Editing a minibinder against PqqD

The target, bacterial pyrroloquinoline quinone biosynthesis protein PqqD: MIIRKDAVYVPSEDIVAREIEGEIIIVPLAAGIGDMEDELYALNETGKAIWKLLDGRKSLEGVIATLSHDFEAEPDEVEGDVLGLVEELLKRRMLVEAESVR

The starting binder, a 91-residue helical design: SITKELRRLLRKLIKKNIPIKEIRKAMKEFLKKTLGIKSISERFEKLLKKFEIYFIVIVSMAQKGEISEKQLERGIKILEELVEDLEREAQ

Here is the predicted structure of the unmutated complex.
Amino acid sequence: MIIRKDAVYVPSEDIVAREIEGEIIIVPLAAGIGDMEDELYALNETGKAIWKLLDGRKSLEGVIATLSHDFEAEPDEVEGDVLGLVEELLKRRMLVEAESVR
Amino acid sequence: SITKELRRLLRKLIKKNIPIKEIRKAMKEFLKKTLGIKSISERFEKLLKKFEIYFIVIVSMAQKGEISEKQLERGIKILEELVEDLEREAQ
């Protein structure tokens, strides 16, 4: 799987997500989302921060930069967290690459 | 049928603006009324947890206008499938 840091990633239209009791729960609405029997996906605090920036307004590089700026963590650590989550969400088909304009 | 009763309940709740605790309460009352008594298998418990999360997420987001009509209908169909599975497991 290839993740492009210059690409924009957005939530799939085939999921909904809502914060419940401090976690964001991603709920699939179509077959083939959320591989295997663990179809629901919960995001901890780090995942919530990343998820909220996956809104179609920034490339992954922009997401990493924003989070690196807001956290006292090494940029490489932030990048690892972002790419790791994006990989899991893409594998589960909960995230998609936004189409280019036109 | 249980799916007709579920759809009726969902329409009623979506028109309201109630907190998640009240959504959960309404869900539990519906299941108690429609499924009768026993929950005895691990499969039943897993289905119940899944149904609960879908129910709460779908209703709460629909109340706030945060879900499209297409997404809502898909969510309702999944809830209908889950409640039929719960009914089957309750026997």

The site centres on target strands carrying V16, R18, I20, I25, V27 and P28, bordered by loop residues including E13, D14, L29 and L40. The binder meets it mainly with helices 3 and 4 and the loop between them. Every structure and every verdict on binding here is computed, not measured. Edits are always to the binder, and each variant is compared with the reference, the best design so far, beginning with the starting one.

Q: Binder V57 touches target V27, and M61 covers target V16, A17 and R18. Q71 hydrogen-bonds to the target's E13 backbone and meets its V16 and L29, while I78 also rests on that leucine. Does V57Y/M61W/Q71W/I78M cost any predicted binding?

A: Yes, predicted binding falls, and the edits are dropped. The variant has no reliable placement on the target. Three new aromatic side chains may crowd the interface, though none can be blamed individually.

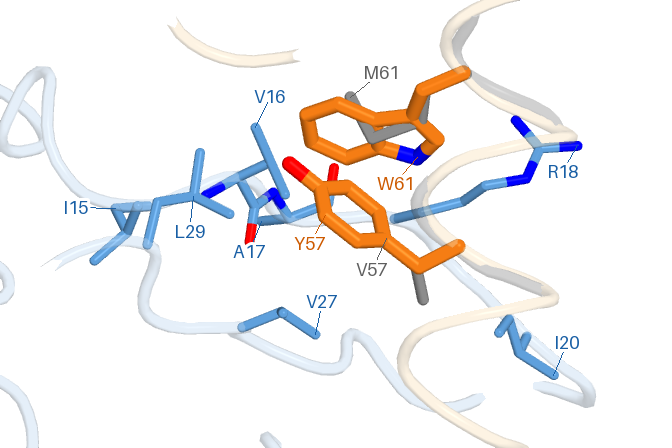
M61W and V57Y, laid onto the earlier pose near target V16, R18 and V27, with old side chains gray, new ones orange and target residues blue. Only one of the repeated predictions is pictured each time, with dashes for its possible hydrogen bonds; the text follows the consensus of the predictions, so the two can differ.

Q: Binder I20 grazes target R18, S60 hydrogen-bonds to it, and M61 lies over target V16 to R18. Binder Y54 contacts target V27, P28 and L40, with a hydrogen bond to the P28 backbone. Weaker or stronger in prediction: the binder with I20D/Y54L/S60D/M61Y?

A: Weaker, as modelled, so the reference stays. The pose is uncertain. Aspartates might suit an arginine, but any benefit is perhaps outweighed by losing the ring at 54 or adding one at 61.

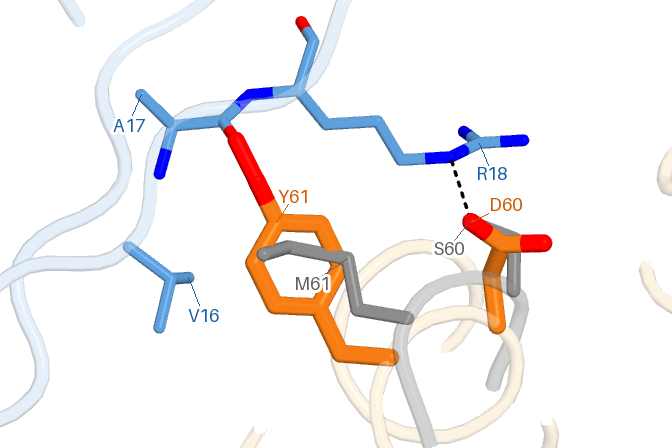
M61Y and S60D beside target V16, A17 and R18.

Q: Binder Y54 hydrogen-bonds to the target's P28 backbone, and loop residue I67 touches target V16. What would you expect Y54F/I67K to do to binding, if anything?

A: Probably nothing: the prediction is about level, and the reference is unchanged. Phenylalanine lacks the bonding hydroxyl and lysine puts charge by a valine, but without a dependable pose this is weak evidence that either is harmless.

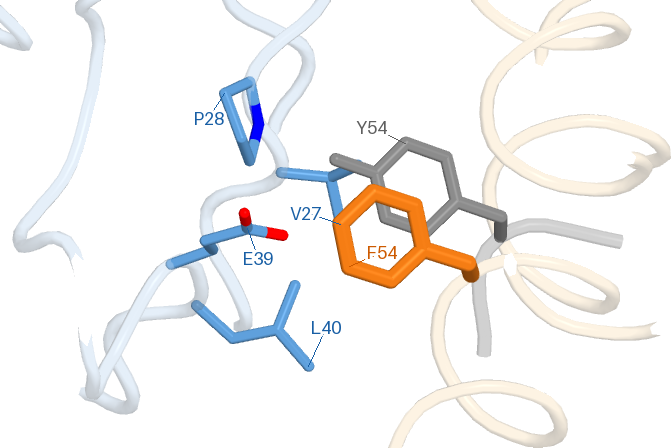
Y54F with target V27, P28, E39 and L40.

Q: Binder N17 sits in a loop without lasting target contact, while M61, on helix 3, spans target V16, A17 and R18. What is your best estimate: does N17D/M61A strengthen, weaken or preserve binding?

A: Strengthens, by this estimate, and the variant becomes the reference. D17 stays clear of the target, and A61 touches only target R18. Binder V57 now reaches target V16 and I25, and I58 reaches target V16, while Y54 loses target L40 and Q71 loses target V16. A smaller side chain plausibly lets helix 3 settle against the strands, although this pair does not separate the edits.

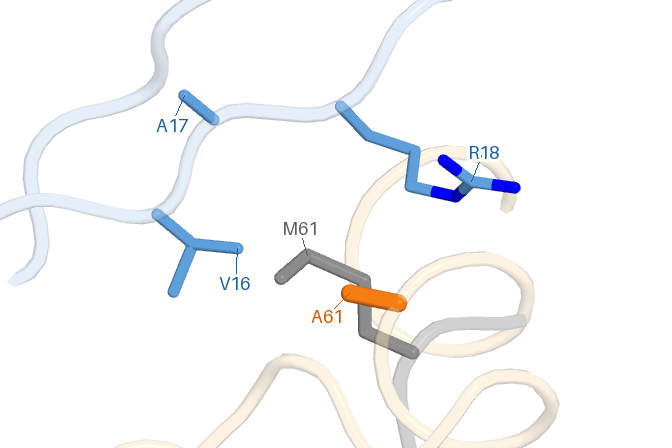
M61A facing target V16, A17 and R18.

Q: Binder I58 now leans on target V16, and A61 on target R18. Is I58F/A61W predicted to hold the target more firmly than the reference does?

A: No, far less firmly in prediction, and both edits are discarded. No trustworthy pose emerges. Two rings a helical turn apart probably do not fit where the helix lies so close.

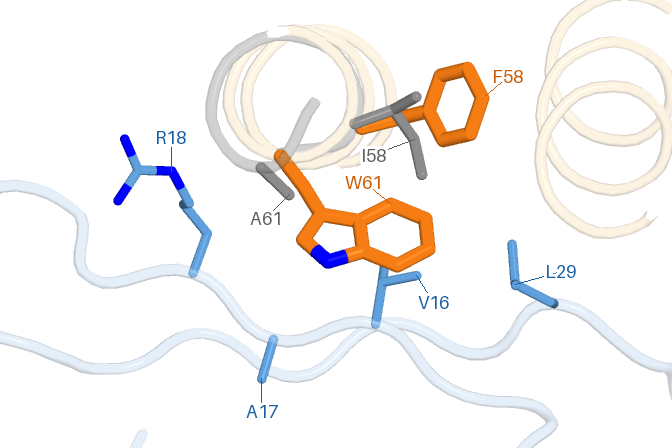
A61W and I58F near target V16, A17, R18 and L29.

Q: Binder V57 nestles among target V16, I25 and V27, and K64 lies along target R18. How does V57E/K64Y alter the modelled interaction?

A: The modelled interaction is greatly diminished, and the reference stands. The binder's position becomes uncertain. Burying a carboxylate among hydrophobic side chains is the likely cost, though the tyrosine may contribute.

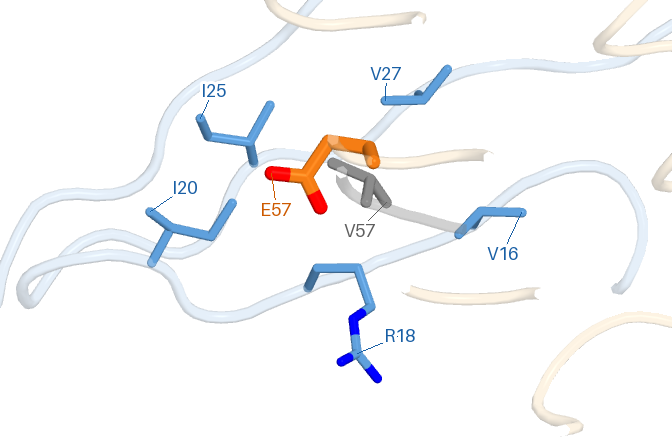
V57E among target V16, R18, I20, I25 and V27.

Q: Binder R24, on helix 2, forms a salt bridge with target E21. Does R24Q cost anything in predicted binding?

A: No cost; predicted binding holds, but with no gain R24 stays. Glutamine makes no persistent contact. The bridge seems to add little, as is common when water can surround both charges.

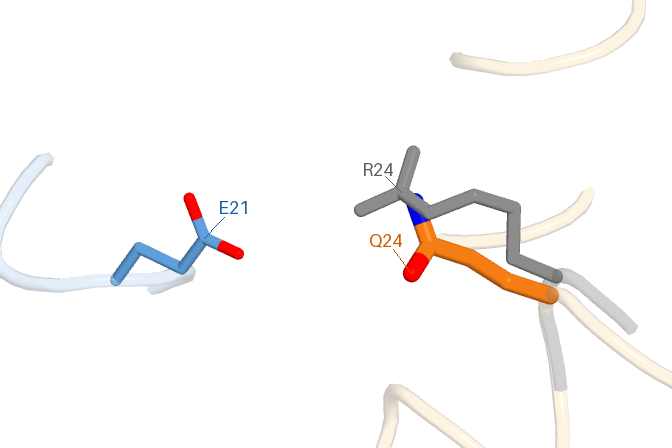
R24Q and target E21.

Q: Binder K50, on helix 3, lies against target E39 and forms a salt bridge with it. Weaker or stronger, as computed: the binder with K50L?

A: Stronger, as computed, and K50L is carried forward. Leucine gives up the bridge and meets target L40, which binder Y54 also regains. Covering this hydrophobic side chain is apparently worth more than the charge pair.

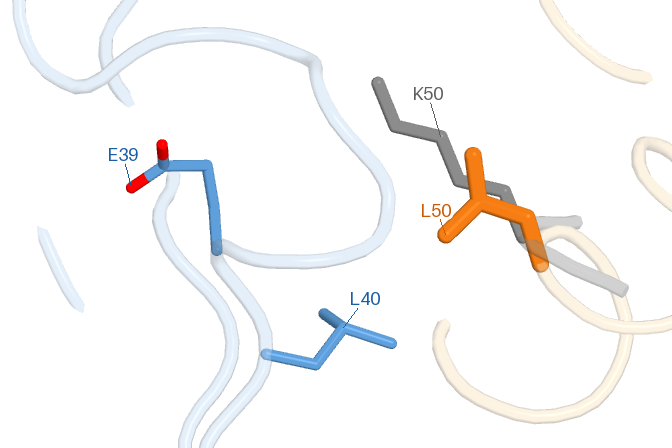
K50L beside target E39 and L40.

Q: Binder A61 touches target R18. What would you expect A61M, which restores the starting residue, to do to binding strength?

A: Probably weaken it, and by a lot, so alanine stays. The variant cannot be placed with confidence. This edit isolates position 61 and supports the inference that a small side chain there lets its neighbours reach the target.

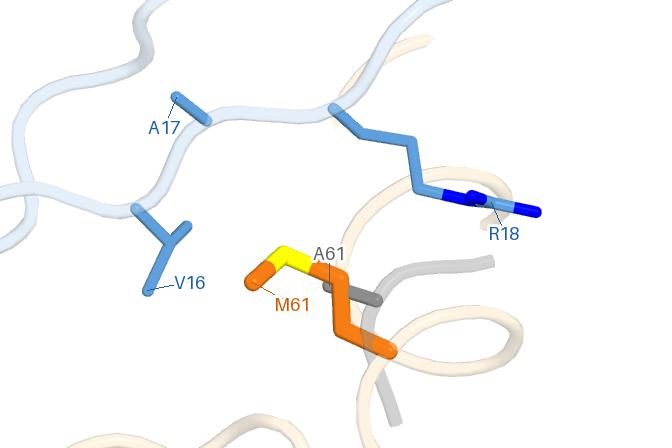
A61M opposite target V16, A17 and R18.

Q: Binder D85, on helix 4, has no regular contact with the target. Would you estimate that D85E strengthens, weakens or preserves binding?

A: Preserves it, by this estimate, and the edit is not kept. The longer acid brushes target I33, and binder R74 gains a hydrogen bond to the target's L29 backbone. Neither appears to matter much.

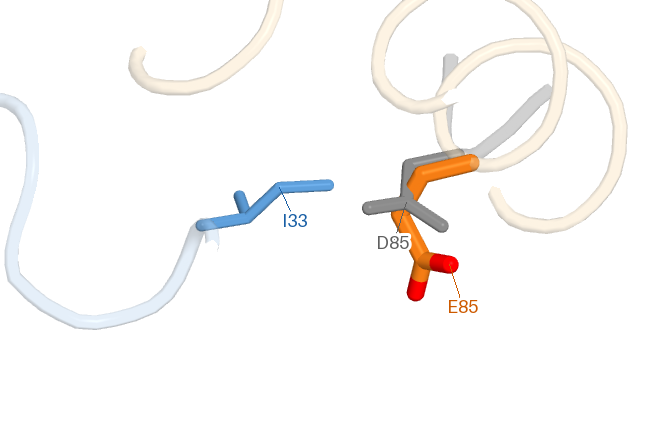
D85E near target I33.

Q: Binder I58 touches target V16, and E66 pairs with target R18. Q71 hydrogen-bonds to the backbone of target E13 and I15, R74 forms a salt bridge with target D14, and both lean on target L29. Should I58A/E66D/Q71E/R74A leave the target more firmly bound in prediction?

A: No, much less firmly in prediction; the reference remains. The pose is unreliable. Shorter side chains at 58 and 66 may fall short, while the other edits add negative charge and remove positive charge beside an acidic target loop. Their separate shares are unknown.

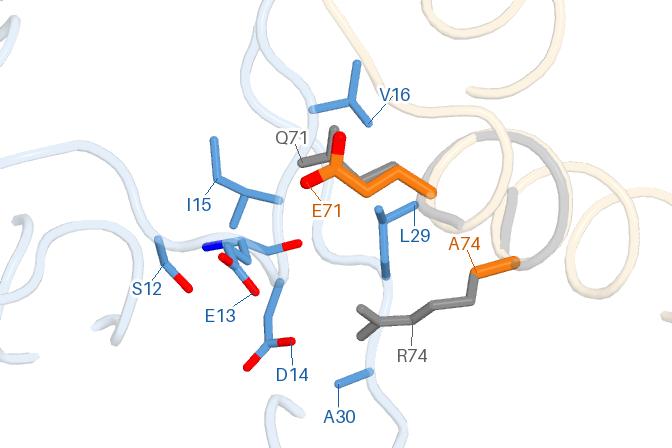
Q71E and R74A, laid onto the earlier pose near target E13, D14, I15 and L29.

Q: Binder E81, on helix 4, keeps no stable contact with the target. How does E81K alter the computed interaction?

A: It leaves the computed interaction essentially unaltered and is set aside. Lysine finds no partner either, which may be why reversing the charge matters so little. The hydrogen bond from binder R74 to the target's L29 backbone appears again.

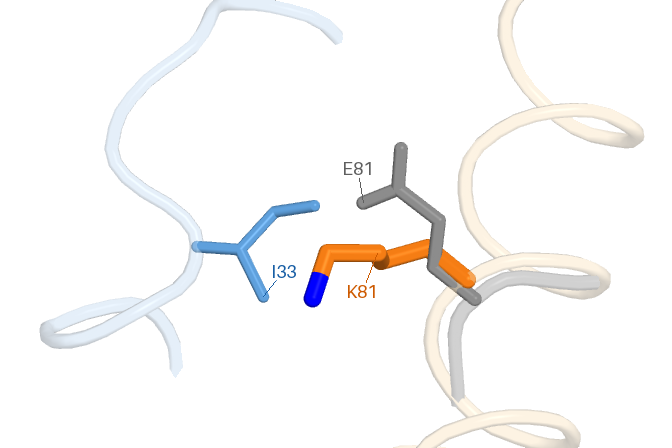
E81K with target I33.

Q: Binder I56, on helix 3, rests against target I20. Does I56V cost any predicted binding?

A: No, predicted binding holds, and the reference keeps isoleucine. Valine still reaches target I20, suggesting that a slightly smaller hydrophobic side chain suffices.

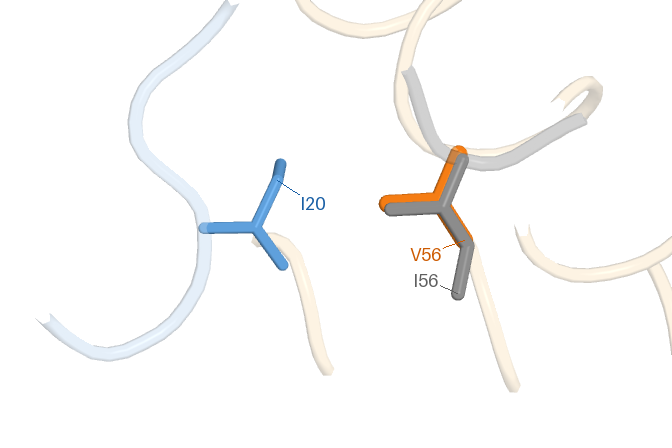
I56V against target I20.

Q: Binder I37 lies in a loop and makes no sustained target contact. Weaker or stronger in prediction: the binder with I37P?

A: Stronger in prediction, giving a new reference. Proline also stays off the target. Binder R74 bonds to the target's L29 backbone, but it did so in variants that gained nothing, so the contacts do not explain this result. Proline may stiffen the loop.

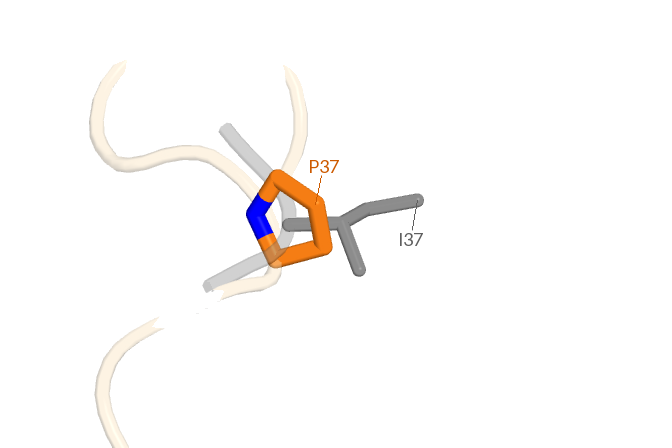
I37P, with no target residue close enough to draw.

Q: Binder D17 and Q63 have no lasting target contacts. L50 now meets target M36, E37 and L40, and A61 meets target R18. What would you expect D17N/L50K/A61M/Q63M to do to binding?

A: Probably weaken it sharply, and none of these edits is retained. N17 and M63 stay off the target. K50 returns to target E39, M61 again covers target V16 to R18, and Q71 regains target V16. Meanwhile binder V57 and I58 lose that valine, and Y54 loses target M36. This fits the earlier single edits at 50 and 61, and suggests that methionine takes V16 away from its neighbours.

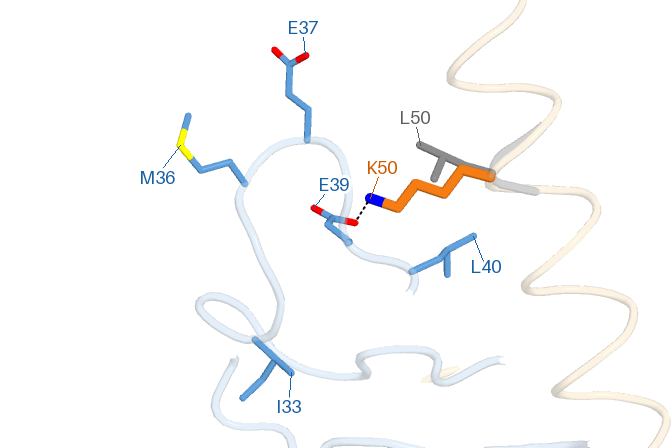
L50K among target I33, M36, E37, E39 and L40.

Q: Binder L9, on helix 1, does not engage the target. By your best estimate, does L9F strengthen, weaken or preserve binding?

A: Strengthens, by this estimate, and L9F joins the reference. Phenylalanine does not engage the target either, so the contacts offer no explanation. Better packing within the binder is one possibility.

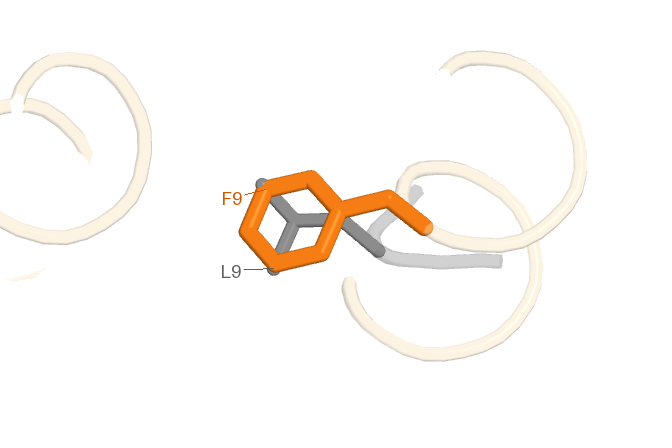
L9F, with no target residue within drawing range.

Q: In the current reference, binder E81 just skims target G32. Is E81K now predicted to leave the target more firmly bound?

A: No, about as firmly in prediction, so it is not adopted. Lysine loses that faint contact, which apparently contributes little.

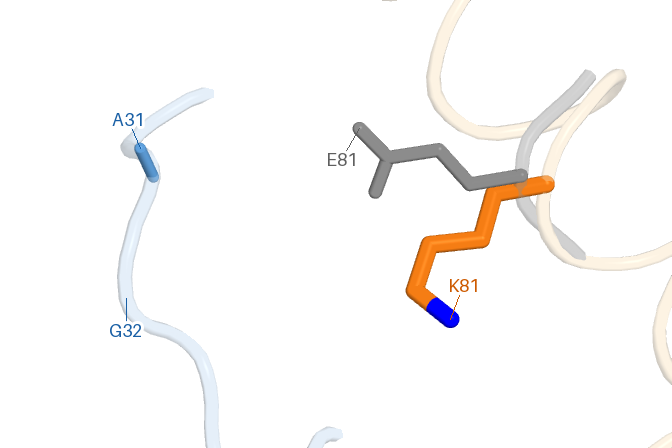
E81K near target A31 and G32.

Q: Binder K32 and D85 lack consistent target contacts, I56 touches target I20, and E81 skims target G32. How does K32R/I56L/E81K/D85E alter the predicted interaction?

A: The predicted interaction is enhanced, and all four edits are kept. R32 stays off the target, L56 keeps target I20, and K81 and E85 graze target I33. Binder K64 also picks up contact with target R18. E81K and D85E were each neutral alone, but K32R and I56L were never isolated, so no single edit can take the credit.

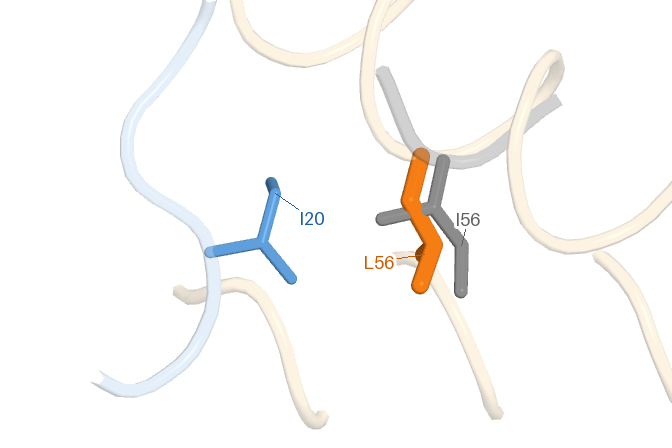
I56L against target I20.

This last variant is the best overall, with a confidently modelled interface and far better predicted binding than the start. It carries L9F/N17D/K32R/I37P/K50L/I56L/M61A/E81K/D85E.

Its sequence: SITKELRRFLRKLIKKDIPIKEIRKAMKEFLRKTLGPKSISERFEKLLKLFEIYFLVIVSAAQKGEISEKQLERGIKILEKLVEELEREAQ

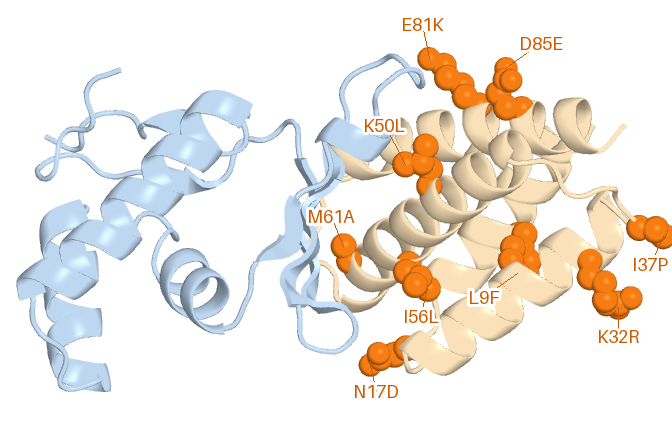
The final complex, with the target pale blue, the binder pale orange and side chains that differ from the start as orange spheres.

The predictions favor a hydrophobic helix 3 lying close against the target. The clearest preferences, each backed by a single edit, are alanine over methionine at binder position 61, facing target R18, and leucine over lysine at 50, near target M36 and L40. Between them, binder V57 and I58 cover target V16, with V57 also reaching target I25 and V27. Binder I53 and Y54 meet target L40, and the tyrosine bonds to the target's P28 backbone. Position 56 accepts valine, isoleucine or leucine against target I20. On helix 4, binder I78 and L82 extend the hydrophobic surface over target L29, I33 and M36.

Around this core, the favored design keeps binder S60 and E66 as polar partners for target R18, Q71 for the backbone of target E13 and I15, and R74 for target D14, although these were only ever changed in groups. The bridge from binder R24 and the charge at 81 matter little, while F9 and P37 help in prediction without touching the target. The predictions argue against bulk at 61 and, less directly, against rings at 57 or 58, charge at 57, and stripping the polar partners from the target's acidic loop.